Client: My target is a BHLH domain-containing protein from Bilateria, possibly just one domain of it: GFNLPGSNVKEKQSEQRMKVKSKNAAKTRRERENKEFYELAKLLPLPAAITSQLDKASIIRLTSSYLRMRAFFTDV

The starting design is an antibody Fv: VH: QVQLQQSGPGLVKPSGTLSLTCAVSGASISDIYLWSWVRQSPGRGLEWIGGILPNGISAYSPSLKSRVTMSVDQPKNQFSLHLTSVTAADTAVYYCARMLGAFDYWGQGTLVTVSS VL: DIQLTQSPSSLSVSVGDRVTITCRASQAVYNNLAWYQQKPGKAPKLLLYAASILESGVPSRFSGSGSGTDFTLTISSLQPEDFATYYCQHSYETIFFGGGTKVEIK

Computed backbone of the complex, before any changes:
């Protein structure tokens, strides 16, 4: 977002309070998503010493690659 | 067909650095596998040294972690092992191999002898 | 660390025999277990993964069973080319191999 020059103090304080509340809600959502991604990473056929270091993008790419590789023969 | 071809010296002096390279053909090093090194001593079983993902994330055997590093060279389609401060206990046949659930392709093996 | 104990360490057998090799994990590894065959001077060859899934090109006389901590590799009727050393391996937290089982001619 863009800041408007000359915004008064009350508007800035209200905007900051909204940003903090929005950041807290986003933080809680990210924490739930992270937990779900860690559970997905545990299903990958890689050691935990590797999967514990993965970010979300890597987990998605690895899971997609693994599922694509397994799509023809998978029953597990 | 996927092939893993190892290169590097087979003789290393004590306290030196063991360095091996694995060149991959028939597949891309960017494929999401744990590109790994495994060694085997005479009369002993197989020992995983460590592995590295294409993005550089790595893990190493706890017993070797302080002395081992690995790297990926994506332009050359290669990955490498460096083991420092070697002793006679590091004499072994070293294999590169790739892993996703299991090690499906292995290099030819390199006997590395640590000797004066 | 999760250790793998293979039994027996060696077998003396004849062509045609049914061969069973066991692998015991010190903690559950579920189905994260693979079996390899190794002949002298060669790299290990993957036989089975996910405890019981046969790798492509591996003869159907090889089979695997088990889950959790106790696993077996079975060769239903040993062939001359099956004299080798066999290893189990898990990849649960880190990667460990069993100590091996040497299958040799009686």
């Amino acid at each position: 977002g863009f800041n408007l020059p000359g915004s008064n103090v009350k508007e800035k304080q209200s905007e900051q309070r909204m940003k903090v509340k929005s950041k807290n809600a986003a933080k809680t959502r990210r924490e739930r998503e992270n937990k779900e991604f860690y559970e997905l990473a545990k299903l990958l056929p890689l050691p935990a010493a590797i999967t514990s270091q993965l970010d979300k993008a890597s987990i998605i790419r690895l899971t997609s690659s693994y599922l694509r590789m397994r799509a023809f023969f998978t029953d597990v | 067909q996927v092939q893993l071809q190892q290169s590097g010296p087979g003789l290393v002096k004590p306290s030196g650095t063991l360095s091996l390279t694995c060149a991959v053909s028939g597949a891309s090093i960017s494929d999401i596998y744990l590109w790994s090194w495994v060694r085997q001593s005479p009369g002993r079983g197989l020992e995983w040294i460590g592995g590295i993902l294409p993005n550089g994330i790595s893990a190493y055997s706890p017993s070797l972690k302080s002395r081992v590093t690995m790297s990926v060279d994506q332009p050359k389609n290669q990955f490498s092992l460096h083991l420092t401060s070697v002793t006679a206990a590091d004499t072994a046949v070293y294999y590169c191999a790739r892993m996703l659930g299991a090690f499906d392709y292995w290099g030819q093996g390199t006997l590395v002898t640590v000797s004066s | 660390d999760i250790q793998l104990t293979q039994s027996p360490s060696s077998l003396s057998v004849s062509v045609g025999d049914r061969v069973t090799i066991t692998c015991r994990a010190s903690q559950a590894v579920y189905n994260n277990l693979a079996w390899y065959q190794q002949k002298p001077g060669k790299a290990p060859k993957l036989l089975l993964y996910a405890a019981s899934i046969l790798e492509s090109g591996v003869p159907s006389r090889f089979s695997g069973s088990g889950s959790g901590t106790d696993f077996t590799l079975t060769i239903s009727s040993l062939q001359p080319e099956d004299f080798a050393t066999y290893y189990c391996q898990h990849s649960y937290e880190t990667i460990f191999f069993g100590g091996g089982t040497k299958v040799e001619i009686k």

How does it sit on the target?

Consultant: It gathers around the target's Pro45, Leu46 and Pro47 loop and the helical Ala48, Ala49 and Ile50 that follow. Numbering runs sequentially along each chain, with no antibody scheme. VH Leu34, VH Met99 and VL Ile95 surround target Pro47, while VH Leu34, Leu53 and Ala59 cover target Ile50. VH Ile32 and Leu100 reach the target helix bearing Leu62, Tyr66 and Met69. Backbone hydrogen bonds join VH Gly101 to target Pro45, VH Ser58 to target Gln53, and CDR-L3 to target Ala48 and Ala49. All structures and binding changes here are computed predictions, not observations.

Client: What happens when VL Asn32 goes to Arg, in CDR-L1?

Consultant: Predicted affinity increases, and this becomes the running best. Asn has no lasting contact with the target, whereas Arg hydrogen-bonds to the backbone of target Lys42, Leu44 and Leu46. Its long side chain can bring donors to carbonyls where a helix gives way to a loop, which plausibly helps in this design.

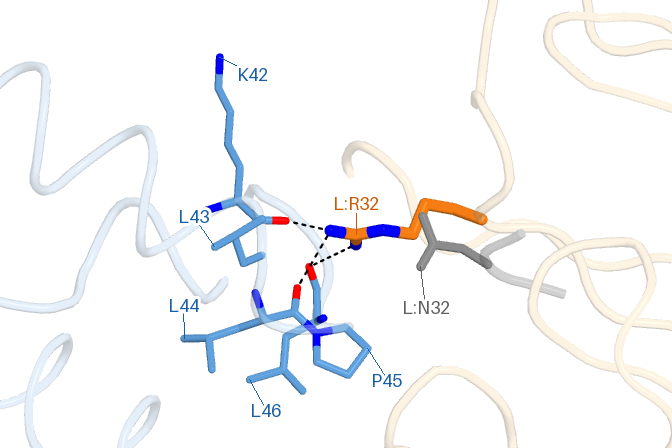
VL Asn32 to Arg beside target Lys42 through Leu46, with the old side chain gray, the new one orange and target residues blue. Each close-up shows one of several predicted models, with close polar atoms joined by dashes; the text counts only contacts that most of the models share.

Client: And VL Ser91 to Tyr with VL Thr94 to Leu, in CDR-L3?

Consultant: The modelled interface improves, so both are carried forward. Ser and Thr only graze the target. VL Tyr91 lies against target Pro45, Leu46 and Pro47, VL Leu94 meets target Ala49, and VH Ile57 gains contact with target Ile50. Larger side chains may cover this nonpolar patch better here, though neither change can be credited separately.

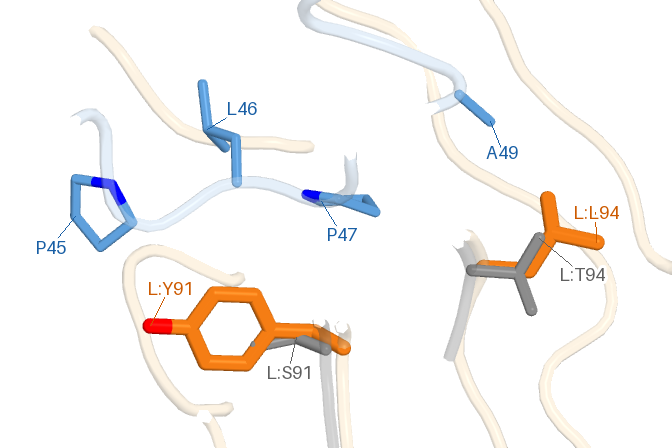
VL Ser91 to Tyr and Thr94 to Leu, with target Pro45, Leu46, Pro47 and Ala49.

Client: What about VH Met99 to Phe, in CDR-H3, with VL Glu93 to Asp?

Consultant: Predicted affinity is about level, and neither is kept. Phe adds target Leu46 to the Pro47 contact that Met makes, with no net benefit for the pair. Asp bonds to target Ala48 and Ala49 just as Glu does, through backbone atoms that a shorter side chain leaves in place.

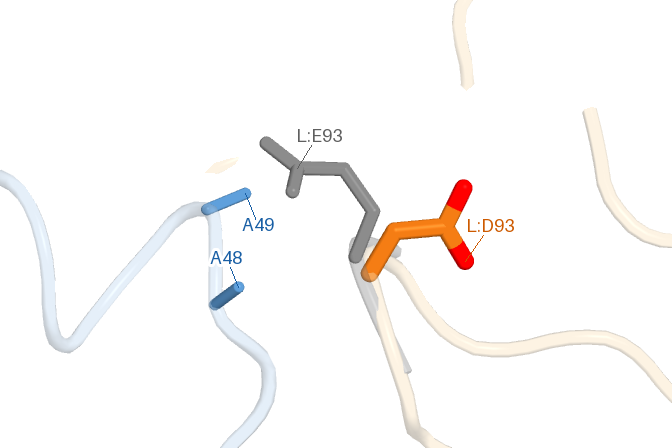
VL Glu93 to Asp, with target Ala48 and Ala49.

Client: How does VH Gly51 to Met fare, in CDR-H2?

Consultant: The modelled interface is much the same, so Gly stays. Gly only brushes target Ile50, while Met rests on target Pro47 and Ile50, and VH Leu34 picks up target Leu46. However, VH Ala59 loses target Ala49 and Ile50, and VL Ile95 loses target Pro47. The added bulk seems to trade one set of contacts for another.

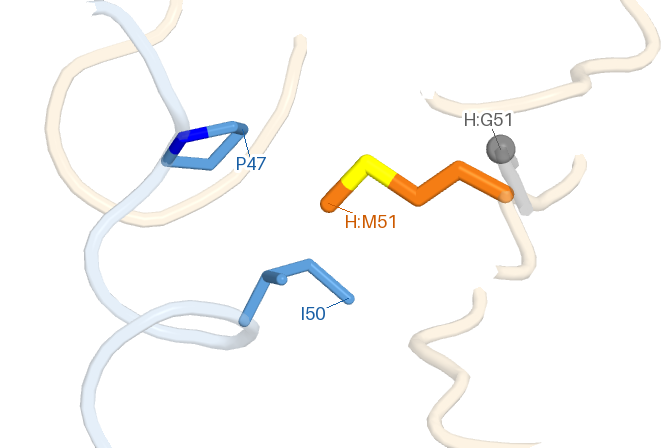
VH Gly51 to Met, with target Pro47 and Ile50.

Client: Suppose VH Ile32 goes to Val, in CDR-H1.

Consultant: Predicted affinity hardly moves, and the running best stands. In that design Ile lies along target Leu62, Ser65, Tyr66 and Met69. Val, a carbon smaller, retains only Leu62 and Ser65, suggesting that the extra reach is worth little here.

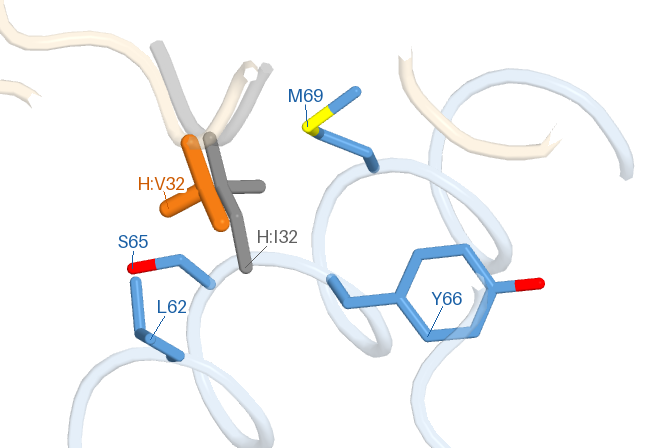
VH Ile32 to Val, with target Leu62, Ser65, Tyr66 and Met69.

Client: What of VH Ala59 to Ser, Leu100 to Phe and Gly101 to Thr together?

Consultant: They leave the modelled interface about as good as before, and none is adopted. Ser keeps Ala's contact with target Ile50 but loses Ala49. Phe adds target Met69 to Leu's contacts with Pro45, Leu46 and Tyr66. Thr preserves Gly's backbone bond to target Pro45 and also leans on that residue. Small gains and losses may cancel.

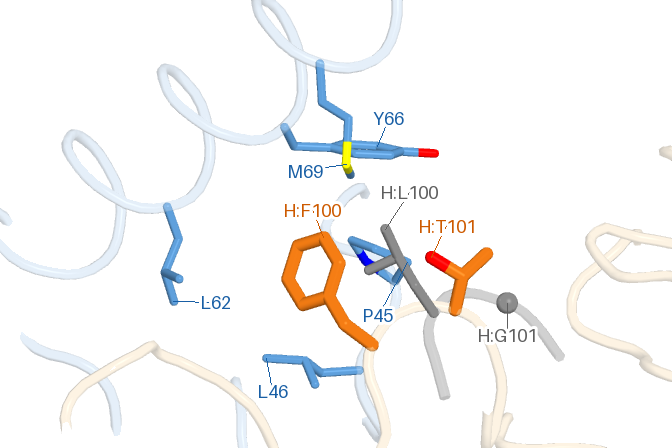
VH Leu100 to Phe and Gly101 to Thr, with target Pro45, Leu46, Leu62, Tyr66 and Met69.

Client: And VH Ala59 to Tyr alone?

Consultant: Predicted affinity decreases, so Ala remains. Tyr gives up target Ala49, hydrogen-bonds to the backbone of target Ile50 and presses against Ile50 and Gln53. Meanwhile VH Leu53 and Ile57 both lose target Ile50, and VH Ile57 also loses target Gln53. The ring probably crowds out its CDR-H2 neighbours, costing more than the new bond repays.

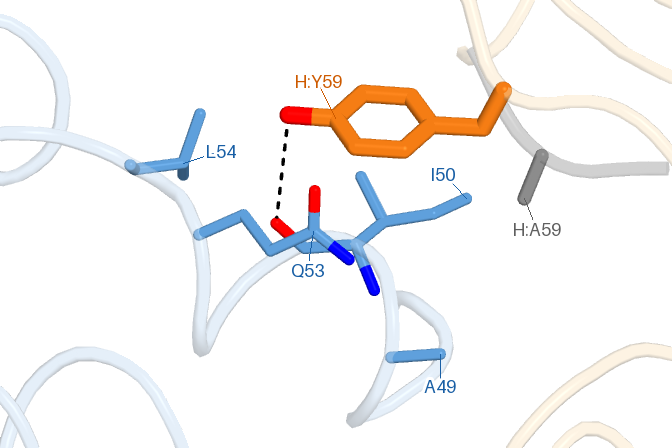
VH Ala59 to Tyr, with target Ala49, Ile50, Gln53 and Leu54.

Client: The next trial combines VH Gly101 to Arg, VL Tyr91 to Pro and VL Tyr92 to Phe.

Consultant: The modelled interface deteriorates, and the set is dropped. Arg touches target Pro45 and Phe73 but lacks Gly's backbone bond to Pro45. Pro merely skims the loop that VL Tyr91 covers, while Phe retains the backbone bond to target Ala48. Elsewhere, VH Met99 loses target Pro47, VL Leu94 loses target Ala49, and VL Arg32 loses its bond to target Leu46. The whole grip on the loop appears to loosen, with no single change isolated as the cause.

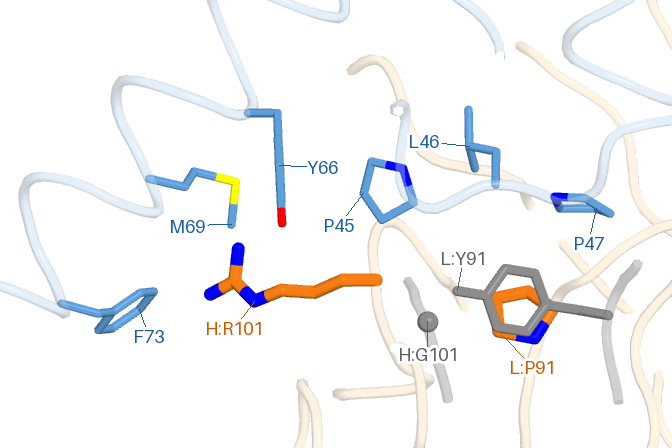
VL Tyr91 to Pro and VH Gly101 to Arg, with target Pro45 through Pro47, Tyr66, Met69 and Phe73.

Client: What does VL Tyr92 to Val do by itself?

Consultant: There is no clear shift in predicted affinity, and Tyr stays. Both residues bond backbone to backbone with target Ala48, so the ring looks dispensable.

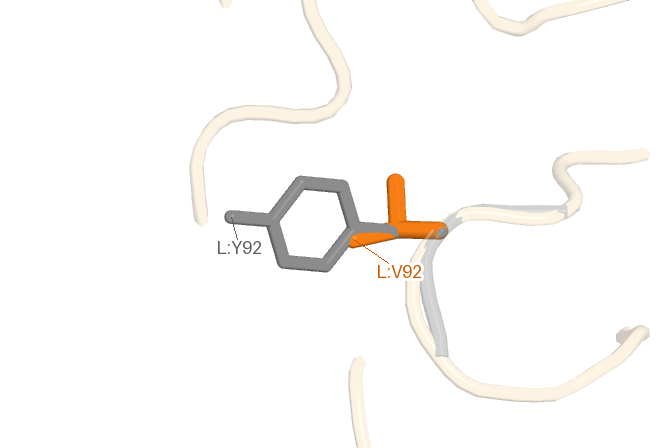
VL Tyr92 to Val, with no target residue near enough to be drawn.

Client: How about VH Leu34 to Arg, VL Tyr91 to Trp and VL Tyr92 to Arg?

Consultant: Predicted affinity decreases sharply, and none is kept. In the running best, VH Leu34 sits against target Pro47 and Ile50, VL Tyr91 covers the loop, and VL Tyr92 bonds to target Ala48. The variant cannot be placed reliably on the target, so its contacts offer no explanation. Burying a charge at VH 34 could be costly, as could a bulkier ring at VL 91, but both are conjecture.

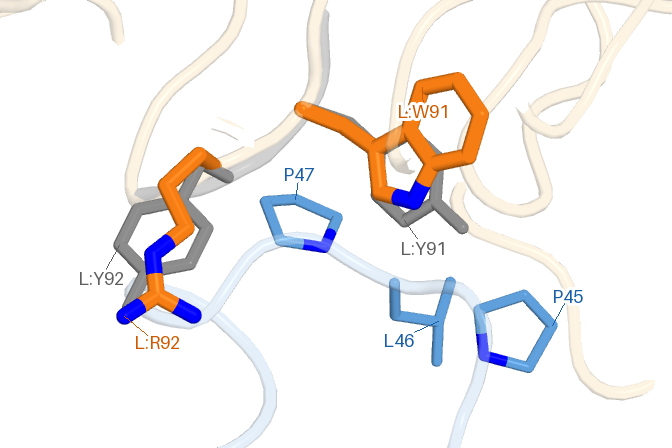
VL Tyr91 to Trp and Tyr92 to Arg, overlaid on the earlier design's pose, with target Pro45, Leu46 and Pro47.

Client: What comes of VH Asp31 to Pro, Ile32 to Val and Met99 to Phe?

Consultant: The modelled interface improves, making this the running best. Asp has no stable contact, and Pro lightly touches target Leu62. Val keeps target Ser65, Tyr66 and Met69 but not Leu62, while Phe extends from target Pro47 to Leu46. Val and Phe each appear in an earlier neutral trial, so Pro may matter, perhaps by stiffening CDR-H1. It is not tested alone, however, and the benefit could need the combination.

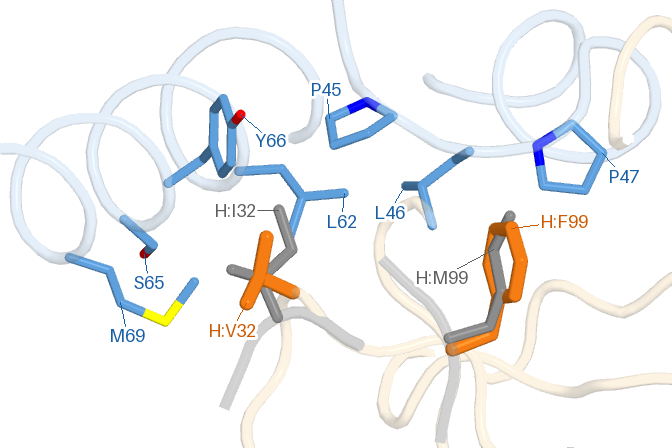
VH Ile32 to Val and Met99 to Phe, with target Pro45 through Pro47, Leu62, Ser65, Tyr66 and Met69.

Client: On that design, what about VL Glu93 to Asp alone?

Consultant: Predicted affinity holds steady, and Glu is retained. The backbone bonds to target Ala48 and Ala49 again survive, so the length of this acidic side chain seems unimportant.

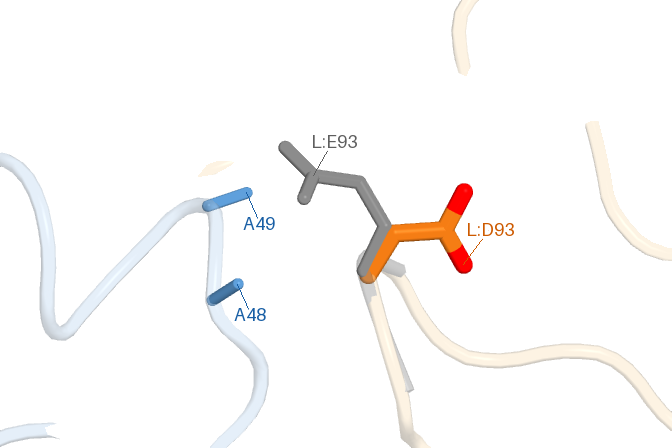
VL Glu93 to Asp beside target Ala48 and Ala49.

Client: And taking VL Arg32 back to Asn?

Consultant: Little changes in predicted affinity, and the running best keeps Arg. The bonds to the backbone of target Lys42, Leu44 and Leu46 vanish, and Asn offers no steady replacement, so the contacts don't explain this result. Perhaps the changes adopted since make Arg less necessary.

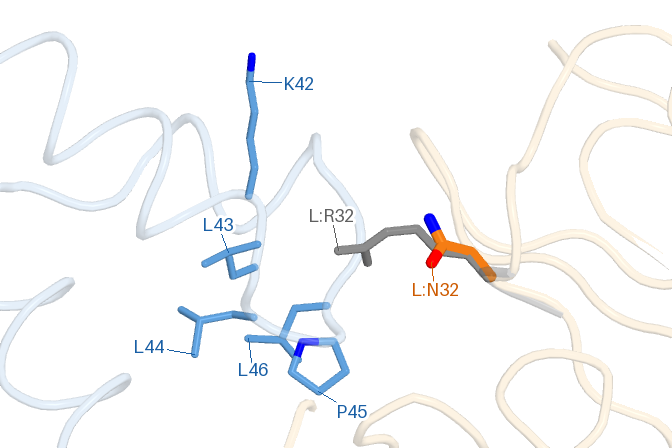
VL Arg32 to Asn, with target Lys42 through Leu46.

Client: What if VL Tyr91 returns to Ser and VL Leu94 to Thr?

Consultant: The modelled interface fares about equally, so Tyr and Leu stay. Their close fit against target Pro45, Leu46, Pro47 and Ala49 dwindles to glancing contact at most. VH Phe99 now also covers target Leu46 and Pro47 and might compensate. A change's value can depend on the rest of the design.

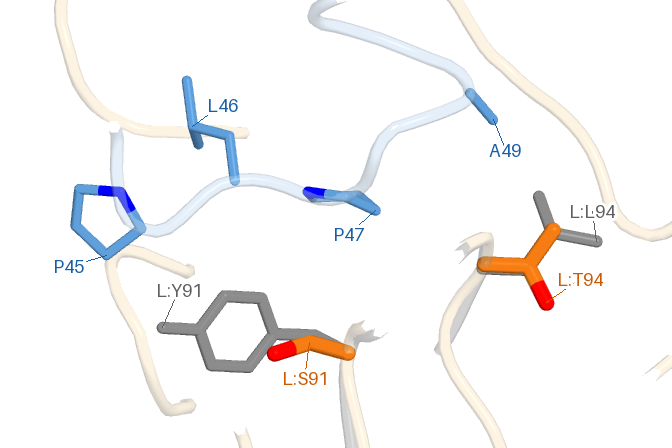
VL Tyr91 to Ser and Leu94 to Thr, with target Pro45, Leu46, Pro47 and Ala49.

Client: How does VL Leu94 to Tyr compare?

Consultant: Predicted affinity is essentially unchanged, and Leu remains. Either side chain rests on target Ala49, whose methyl group probably offers a larger ring little more to cover.

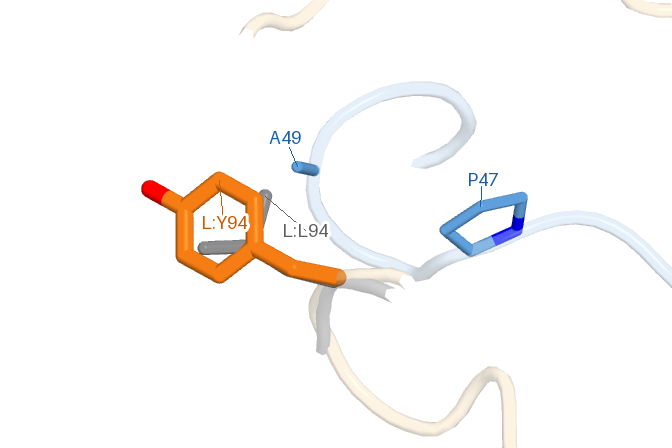
VL Leu94 to Tyr, with target Pro47 and Ala49.

Client: And VH Ser58 to Ile with VH Leu100 to Ile?

Consultant: The modelled interface neither improves nor deteriorates appreciably, so neither is taken up. VH 58 keeps its backbone bond to target Gln53. At VH 100, Ile holds target Pro45 and Tyr66 and exchanges Leu46 for Met69, apparently an even trade of nonpolar contacts.

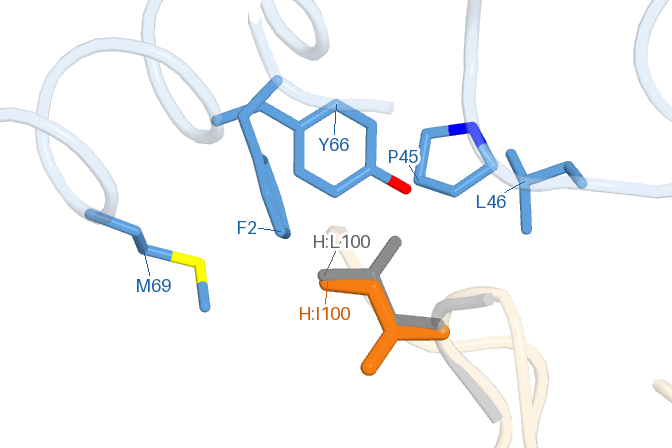
VH Leu100 to Ile, with target Phe2, Pro45, Leu46, Tyr66 and Met69.

Client: Which design is best overall?

Consultant: The one carrying VH Pro31, Val32 and Phe99 with VL Arg32, Tyr91 and Leu94: VH: QVQLQQSGPGLVKPSGTLSLTCAVSGASISPVYLWSWVRQSPGRGLEWIGGILPNGISAYSPSLKSRVTMSVDQPKNQFSLHLTSVTAADTAVYYCARFLGAFDYWGQGTLVTVSS VL: DIQLTQSPSSLSVSVGDRVTITCRASQAVYNRLAWYQQKPGKAPKLLLYAASILESGVPSRFSGSGSGTDFTLTISSLQPEDFATYYCQHYYELIFFGGGTKVEIK

Its predicted affinity is far higher than the starting design's, although confidence in the modelled interface is only moderate.

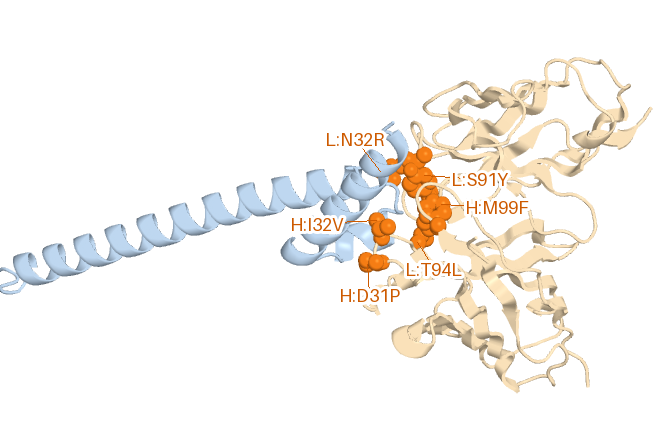
The whole final complex, with the target pale blue, the binder pale orange and side chains that differ from the start as orange spheres.

Client: So what does this target want from a binder?

Consultant: The predictions favor nonpolar and aromatic cover from target Pro45 to Ile50. VH Leu34, VH Phe99, VL Tyr91 and VL Ile95 enclose target Pro47, and VH Leu53 and Ile57 meet target Ile50, with a small residue at VH 59 leaving them room. Toward target Tyr66 and Met69, Val or Ile serves at VH 32, and Leu, Ile or Phe appears acceptable at VH 100. VH Pro31 is favored in company with VH Val32 and Phe99.

They also favor keeping the backbone bonds from VH 58, VH 101, VL 92 and VL 93, where side chains have some freedom. VL Arg32 and the VL Tyr91 and Leu94 pair help when introduced, but later either the Arg or the pair can be undone at little predicted cost. Undoing both is untested.

The clearest thing to avoid is a large ring at VH 59. Arg at VH 34, VH 101 or VL 92, and Pro or Trp at VL 91, are suspect, though only from combined changes. Judge any added contact by what its neighbours lose to make room for it.